Designing a nanobody against a LysM domain-containing protein

The target is a LysM domain-containing protein from Micrococcales.

Target sequence, possibly one domain of the protein: MHPPAPVARLVTGPSAPASTEVVVHRGDSLWTIARRDLGPGATDTEVAAAWPHWYAANRDVIGPDPDLLRPGQRLRAPVGAHP

Starting nanobody, numbered sequentially rather than by an antibody scheme: QVQLVESGGGSVQAGGSLRLSCVASGDTDRINVVGWFRQAPGKEREGVAALIITVGETYYADSVKGRFTVSLDNAKNTVYLQMNSLKPEDTALYYCAAWVFEPGRPTGGAGERYWGQGTQVTVSA

The predicted pose of the binder on its target:
């Protein structure tokens, strides 16, 4: 029996299937999800530029209204937006 | 701020075509997404198509794929919805909506959303 290995967040990298996947919580919007992904120093201009990429990457899950997120939806981080 | 005006609605027989226009004015350089929505009597409003301007991607509801096409004319600040092979179930009031980044305004969603007044589409059998 061995102790479970610690799992670090994106700074140290999660393991597979481990592209950044975000579960939508009550009260989330693409704005809040994008801001959280960018981190506490993100400006409104940076968030405004980022959230449409989140919408594009997840348009088949979200549908035609970017404001209609449902709790429990799983969203992927945009391709080409990661470091 | 952004204003949106739809036009191009009307009556057509099944199998026909219409092109809707959504003319934007105001702070149009800050528009991130334009969407087309429709509401038939007694039904909830539903999204039909979206153009994600800053990324260049589109989305279509399954019920309209292959029949409807969204496009942008930047010079006229106009988004079009070309509707072909129309069916009676496409009968609805059609609206465009725009999601706009407004510096200094709080947002509760994907940005400040603006609606047009709608244009009626009626498809007879």
């Amino acid at each position: 029996m061995h102790p479970p290995a610690p799992v670090a967040r994106l700074v140290t990298g999660p393991s597979a299937p481990a592209s950044t996947e975000v579960v939508v919580h009550r009260g989330d919007s693409l704005w809040t999800i994008a801001r959280r992904d960018l981190g506490p120093g993100a400006t409104d201009t940076e968030v405004a530029a980022a959230w449409p990429h989140w919408y594009a990457a997840n348009r088949d899950v979200i549908g035609p209204d970017p404001d209609l997120l449902r709790p429990g939806q799983r969203l992927r981080a945009p391709v080409g937006a990661h470091p | 701020q952004v204003q949106l005006v739809e036009s191009g609605g009307g009556s057509v027989q099944a199998g026909g075509s219409l092109r809707l226009s959504c003319v934007a004015s105001g702070d149009t350089d800050r528009i991130n997404v334009v969407g087309w929505f429709r509401q038939a009597p007694g039904k909830e409003r539903e999204g039909v198509a979206a153009l994600i301007i800053t990324v260049g991607e589109t989305y279509y509801a399954d019920s309209v794929k292959g029949r409807f096409t969204v496009s942008l004319d930047n010079a006229k600040n106009t988004v079009y919805l070309q509707m072909n092979s129309l069916k009676p179930e496409d009968t609805a009031l059609y609206y465009c909506a725009a999601w706009v980044f407004e510096p200094g305004r709080p947002t509760g969603g994907a940005g400040e959303r603006y609606w047009g007044q709608g244009t009626q589409v009626t498809v007879s059998a």

All structures and binding effects here are model predictions, and none comes from an experiment.

Problem. The starting nanobody is our baseline, and we change its arginine 113 to serine, in CDR3. How does this design stack up on binding?

Solution. It is predicted to fall behind. Arg113 forms salt bridges with the target's Asp65 and Asp67, whereas the short, neutral serine makes no lasting contact. This acidic target loop probably favors a positive partner, and we keep Arg113.

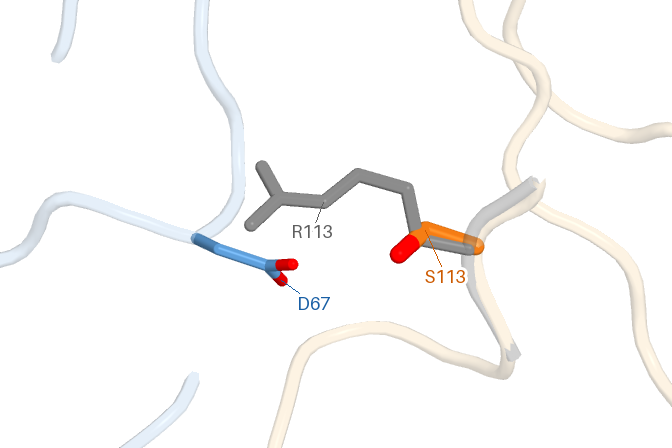
Arginine 113 to serine near target Asp67, with the old binder laid onto the new pose; the old side chain is gray, the new one orange and the target's residues blue. Each close-up shows one of several predicted models, with close polar atoms joined by dashes; the text goes by what most predictions agree on, which may be fewer bonds.

Problem. Should we expect isoleucine 52 to phenylalanine, in CDR2, to leave binding intact or change it?

Solution. Expect a large change for the worse. Ile52 rests against Pro52, Tyr55 and Ala56 on a target helix. With phenylalanine, the nanobody cannot be placed reliably, so we have no new contacts to read. The rigid ring may be too bulky for this spot. Ile52 stays.

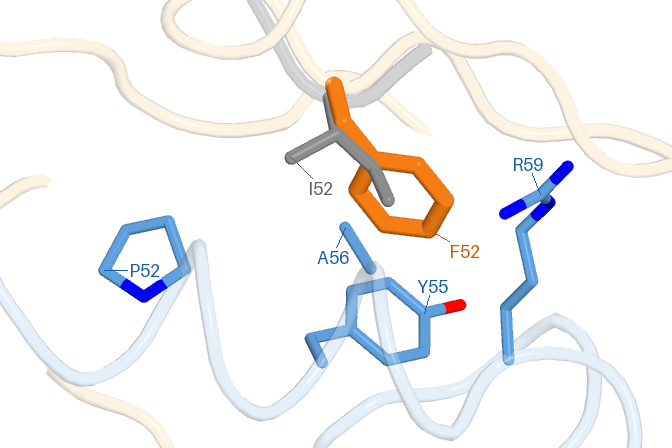
Isoleucine 52 to phenylalanine, laid onto the earlier design's pose, with target Pro52, Tyr55, Ala56 and Arg59.

Problem. Can you predict how glycine 109 to alanine, in CDR3, affects complex formation?

Solution. It is predicted to be essentially unaffected. Either residue only grazes the target's Ser29, Trp31 and Asp67, so the added methyl seems to have little to do. The binder's Asn32 gains a hydrogen bond to the backbone of target Ala48, without evident benefit. We retain Gly109.

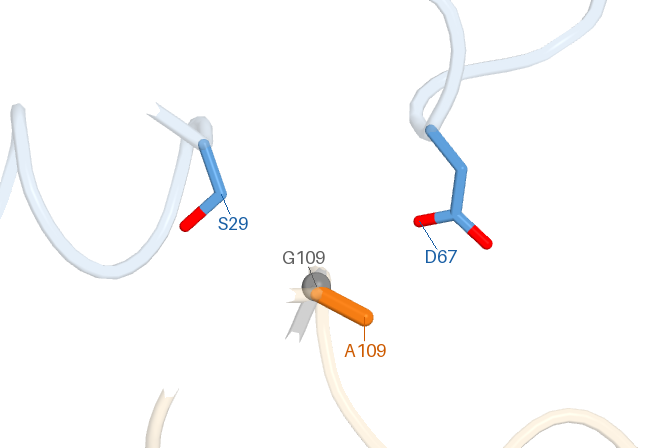
Glycine 109 to alanine, with target Ser29 and Asp67.

Problem. Does glycine 108 to arginine, next door in CDR3, make a stronger binder than the baseline?

Solution. Yes, it is predicted to be stronger. Gly108 only brushes target Ser29, and Arg108 only brushes target Asp67, so the contacts do not explain the gain. Attraction between the added positive charge and the acidic loop is one possibility. Arg108 joins the baseline.

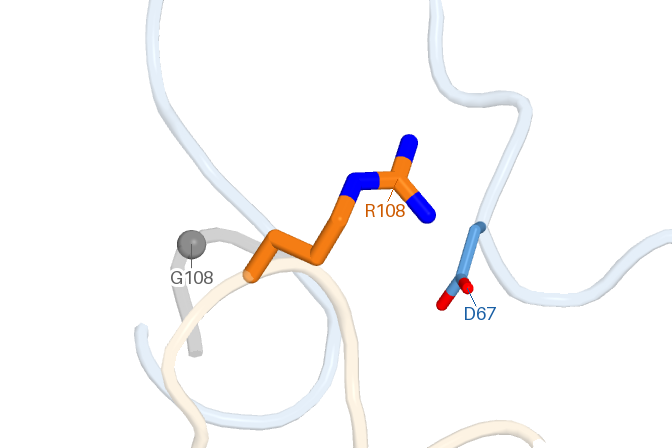
Glycine 108 to arginine, with target Asp67.

Problem. What is the expected effect of asparagine 32 to leucine, in CDR1?

Solution. It is expected to enhance binding. Asn32 lies against the target's Trp51 and Pro52, and leucine keeps both while reaching Ala48 on the same helix. That surface is nonpolar, so it plausibly prefers a hydrocarbon to a polar amide of similar size. We carry Leu32 forward alongside Arg108.

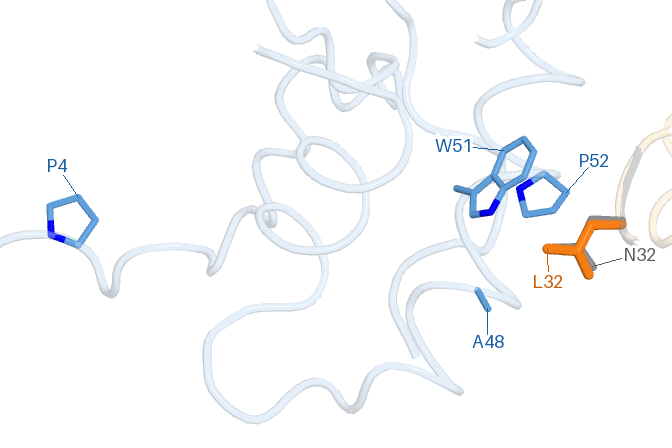
Asparagine 32 to leucine, with target Pro4, Ala48, Trp51 and Pro52.

Problem. What would you expect if we changed valine 55 to proline, in CDR2?

Solution. Expect roughly unchanged binding. Val55 touches the target's Pro52, His53 and Ala56. Proline, also compact and nonpolar, keeps His53 and Ala56 but lets go of Pro52, which suggests some tolerance here. With nothing gained, Val55 remains.

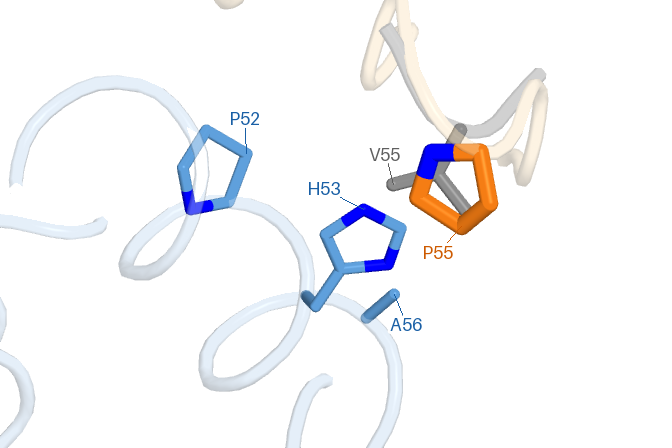
Valine 55 to proline, with target Pro52, His53 and Ala56.

Problem. How does a design with alanine 110 to glycine, in CDR3, compare with the baseline?

Solution. It trails in predicted binding. Ala110 leans on target Trp51, and its backbone hydrogen-bonds to target Trp51 and Asp67. Glycine keeps only the bond to Trp51. Elsewhere, the binder's Thr107 meets target Trp31, while its Leu32 leaves target Ala48. Removing the methyl probably costs packing and loosens the loop, so we pass over this substitution.

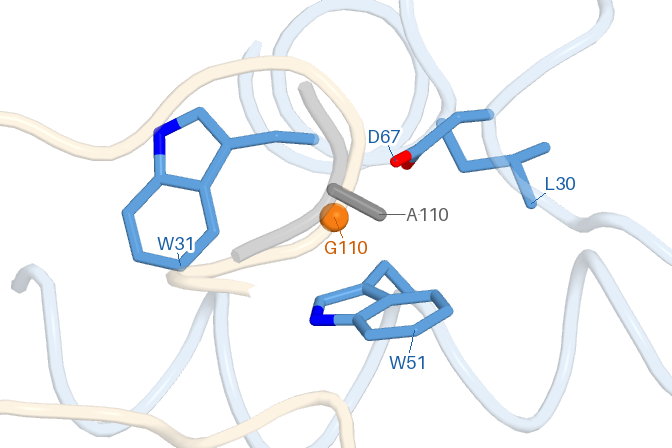
Alanine 110 to glycine, with target Leu30, Trp31, Trp51 and Asp67.

Problem. Now take alanine 110 to lysine. Should binding hold steady or change?

Solution. It is predicted to change for the worse. Lysine lies against target Asp67 without forming a salt bridge, and it gives up alanine's backbone hydrogen bonds and its packing against target Trp51. The binder's Val33 also loses target Tyr55. A long, charged side chain apparently fits poorly here, even beside an aspartate. The baseline stands.

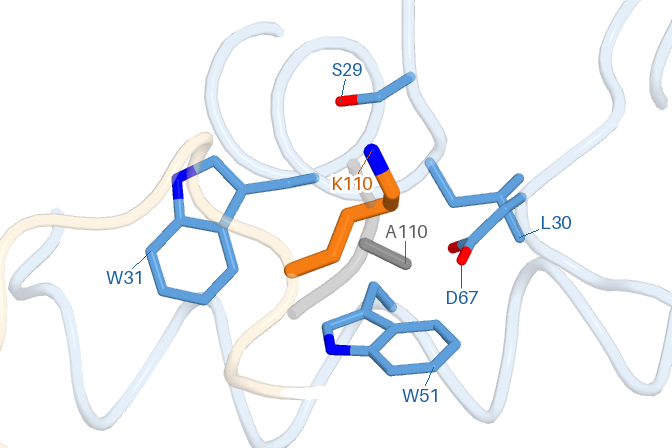
Alanine 110 to lysine, with target Ser29, Leu30, Trp31, Trp51 and Asp67.

Problem. What do you predict for complex formation when we change leucine 32 to tryptophan, in CDR1?

Solution. It is predicted to be strongly disfavored. Tryptophan keeps the target's Ala48 and Pro52 but trades Trp51 for Ala49. The binder's Val55 loses target Pro52, and its Phe101 loses target Trp31 and Asp44. New contacts from binder Thr54, Tyr59 and Arg105, to target Pro52, Asp60 and Trp31 respectively, do not compensate. The large ring seems to shift the whole interface, and we keep Leu32.

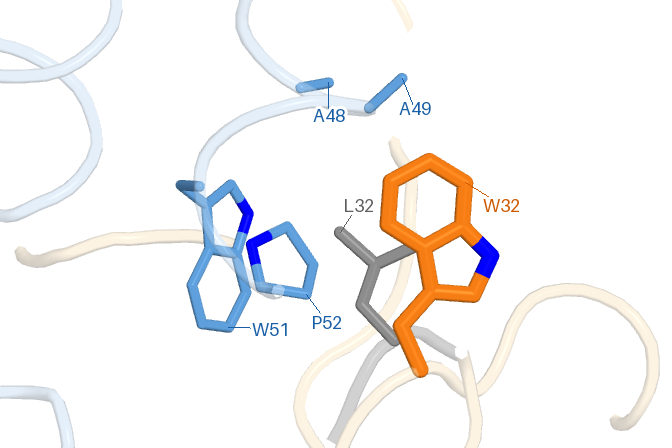
Leucine 32 to tryptophan, with target Ala48, Ala49, Trp51 and Pro52.

Problem. Is a design with phenylalanine 101 to tryptophan, in CDR3, a stronger binder than the baseline?

Solution. No, it is modelled as weaker. Both rings sit against the target's Trp31, Asp44, Thr45 and Ala48, so the contacts leave the difference unexplained. Perhaps the smaller ring fits that surface more comfortably. Phe101 stays.

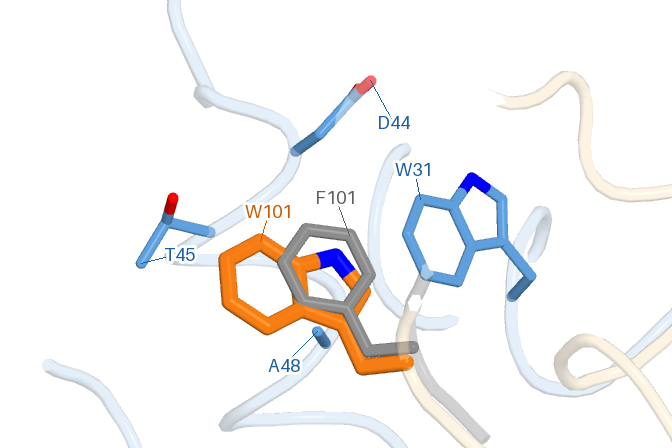
Phenylalanine 101 to tryptophan, with target Trp31, Asp44, Thr45 and Ala48.

Problem. Briefly, what effect should arginine 113 to tyrosine, in CDR3, have on binding?

Solution. It is expected to diminish binding greatly. The salt bridges to target Asp65 and Asp67 give way to a glancing touch on Asp67. Packing is also lost between binder Leu32 and target Ala48, and between binder Glu57 and target Arg59. Like serine, tyrosine removes the charge, and its bulk may add to the damage. We retain Arg113.

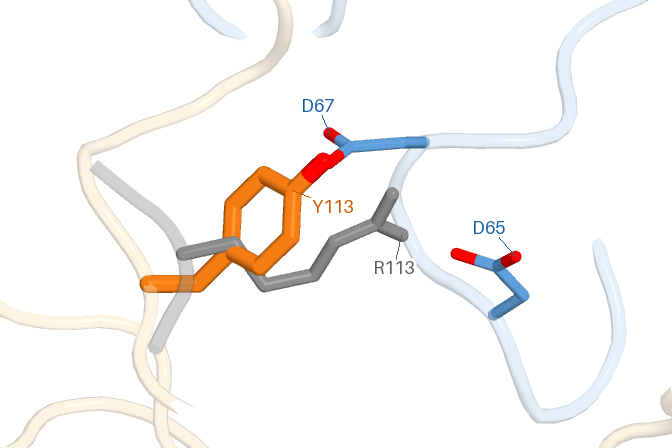
Arginine 113 to tyrosine, with target Asp65 and Asp67.

Problem. Suppose we change glycine 109 to histidine, in CDR3. What would you expect?

Solution. Expect weaker binding. Histidine skims the target's Ser29, Trp31 and Asp67 just as glycine does, so the contacts offer no clear cause. Since alanine is tolerated, this part of the loop may accept only small residues. Gly109 remains.

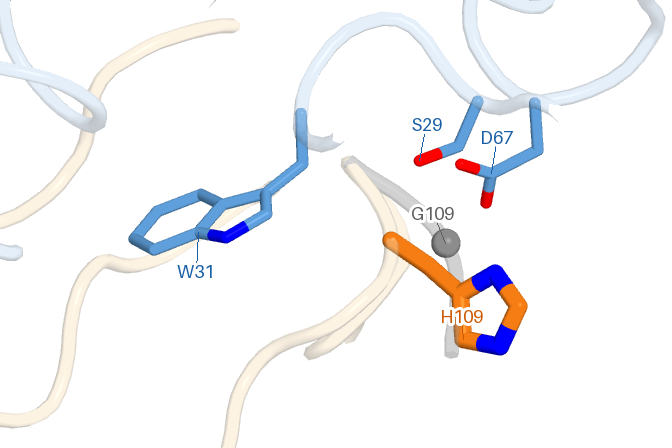
Glycine 109 to histidine, with target Ser29, Trp31 and Asp67.

Problem. Where does arginine 113 to lysine stand against the baseline?

Solution. It is roughly level in predicted binding. Lysine keeps the salt bridge to target Asp67, though not the one to Asp65. Set beside serine and tyrosine, this suggests that positive charge matters more than the exact pairing. Lysine brings no advantage, so Arg113 stays.

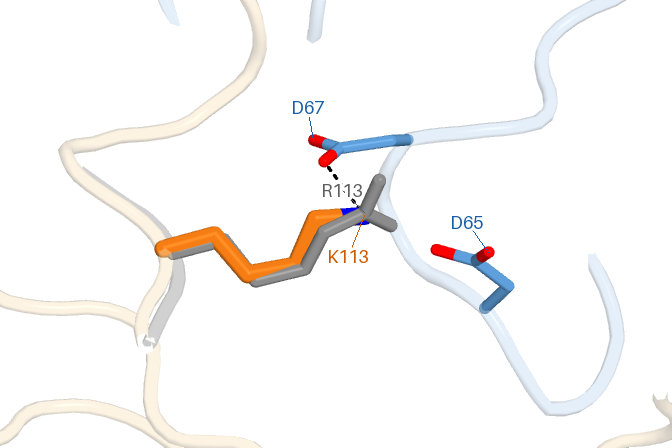
Arginine 113 to lysine, with target Asp65 and Asp67.

Problem. Should valine 33 to threonine, in CDR1, preserve binding or alter it?

Solution. It is predicted to alter it for the worse. Val33 nestles against the target's Trp51 and Tyr55. Threonine holds only Tyr55, and the binder's Leu32 loses target Pro52. Valine and threonine are nearly the same shape, so the likely cost is a polar hydroxyl replacing a methyl against aromatic rings. We keep Val33.

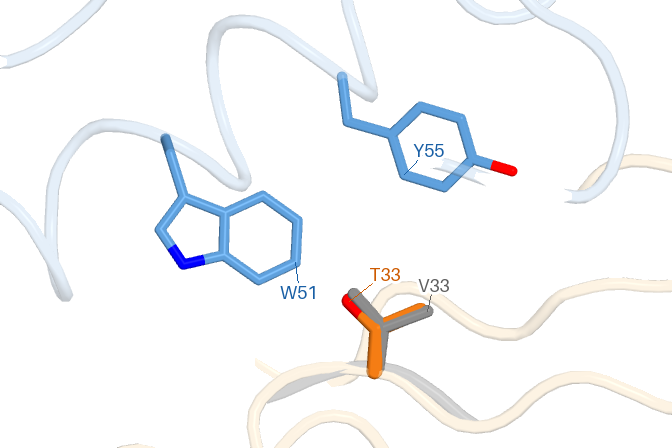
Valine 33 to threonine, with target Trp51 and Tyr55.

Problem. What is your prediction for complex formation with alanine 110 to valine, in CDR3?

Solution. It is predicted to be favored. Valine preserves the backbone hydrogen bonds to target Trp51 and Asp67, and extends the packing from Trp51 to the target's Leu30 and Pro66. The binder's Trp99 shifts its packing from target Asp67 to Asp65, and its Arg113 loses the salt bridge to Asp67. Better filling of a small nonpolar hollow plausibly outweighs that loss. Val110 enters the baseline.

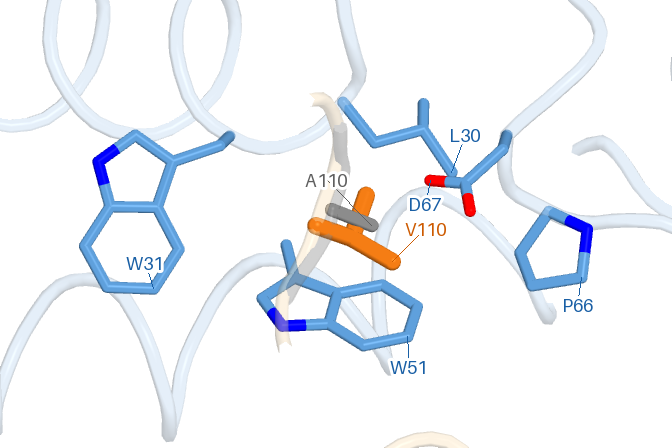
Alanine 110 to valine, with target Leu30, Trp31, Trp51, Pro66 and Asp67.

Problem. Does valine 33 to tryptophan, in CDR1, give a stronger binder than this new baseline?

Solution. No, it is predicted to be far weaker. Tryptophan keeps the target's Trp51 and Tyr55 and adds Pro64 and Pro66, while the binder's Trp99 and Arg113 recover their earlier contacts with target Asp67. However, the binder's framework residue Phe37 loses target Asp65, and its Glu57 loses target Ala56. An oversized ring may touch more of the target while wedging its neighbors away. Val33 stays.

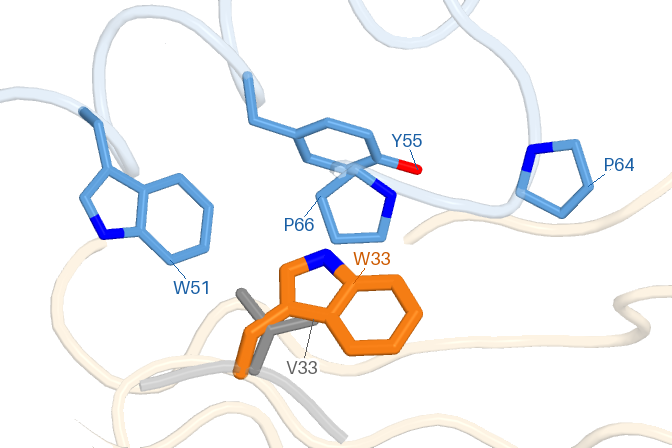
Valine 33 to tryptophan, with target Trp51, Tyr55, Pro64 and Pro66.

Problem. In short, what is the expected effect of valine 33 to aspartate?

Solution. It is expected to weaken binding severely. Valine sits against target Trp51 and Tyr55, but with aspartate no trustworthy arrangement of the complex emerges. Burying a negative charge against those rings would probably be costly, in keeping with the milder loss from threonine. We retain Val33.

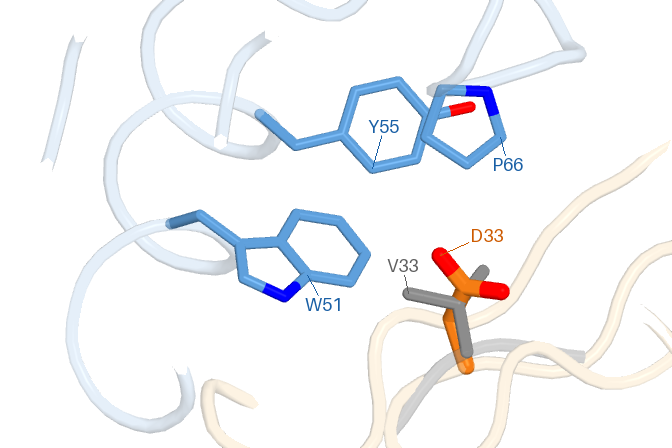
Valine 33 to aspartate, laid onto the earlier design's pose, with target Trp51, Tyr55 and Pro66.

The best design overall combines asparagine 32 to leucine, glycine 108 to arginine and alanine 110 to valine. It is predicted to bind far better than the starting nanobody, and its interface is modelled with confidence.

Final sequence: QVQLVESGGGSVQAGGSLRLSCVASGDTDRILVVGWFRQAPGKEREGVAALIITVGETYYADSVKGRFTVSLDNAKNTVYLQMNSLKPEDTALYYCAAWVFEPGRPTRGVGERYWGQGTQVTVSA

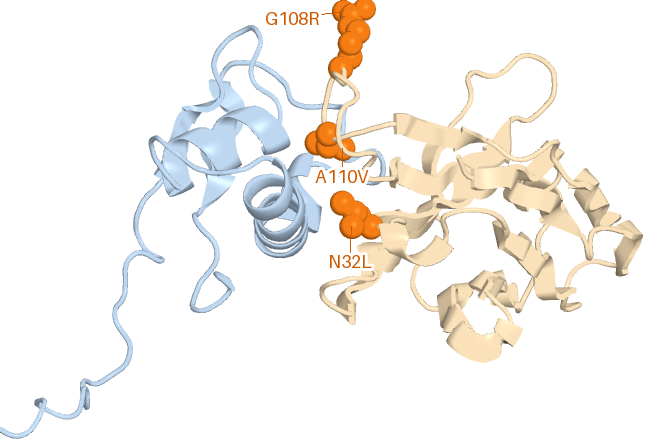
The whole final complex, with the target pale blue, the binder pale orange and the side chains that differ from the start as orange spheres.

So what does this target want from a binder? The predictions favor moderately sized nonpolar side chains around its Trp51, Pro52 and Tyr55, supplied by the binder's Leu32, Val33, Ile52 and Val110, with the backbone of Val110 hydrogen-bonded to target Trp51 and Asp67. At binder position 101, beside target Trp31, they prefer phenylalanine to tryptophan. Near the target's Asp65 and Asp67 they favor positive charge: arginine or lysine at binder position 113 and, for less certain reasons, arginine at 108. Binder position 55 accepts valine or proline, and 109 accepts glycine or alanine.

The rest of the modelled interface comes from the binder's Phe37 and Trp99 at the acidic loop, and its Glu57, Thr58 and Tyr59 around target Arg59, although no substitution tests these positions.

In the binder, the predictions argue against large rings at 32, 33, 52 and 109, polar or charged residues at 33, glycine or lysine at 110, and loss of the charge at 113. They favor modest gains in nonpolar packing that preserve the backbone hydrogen bonds.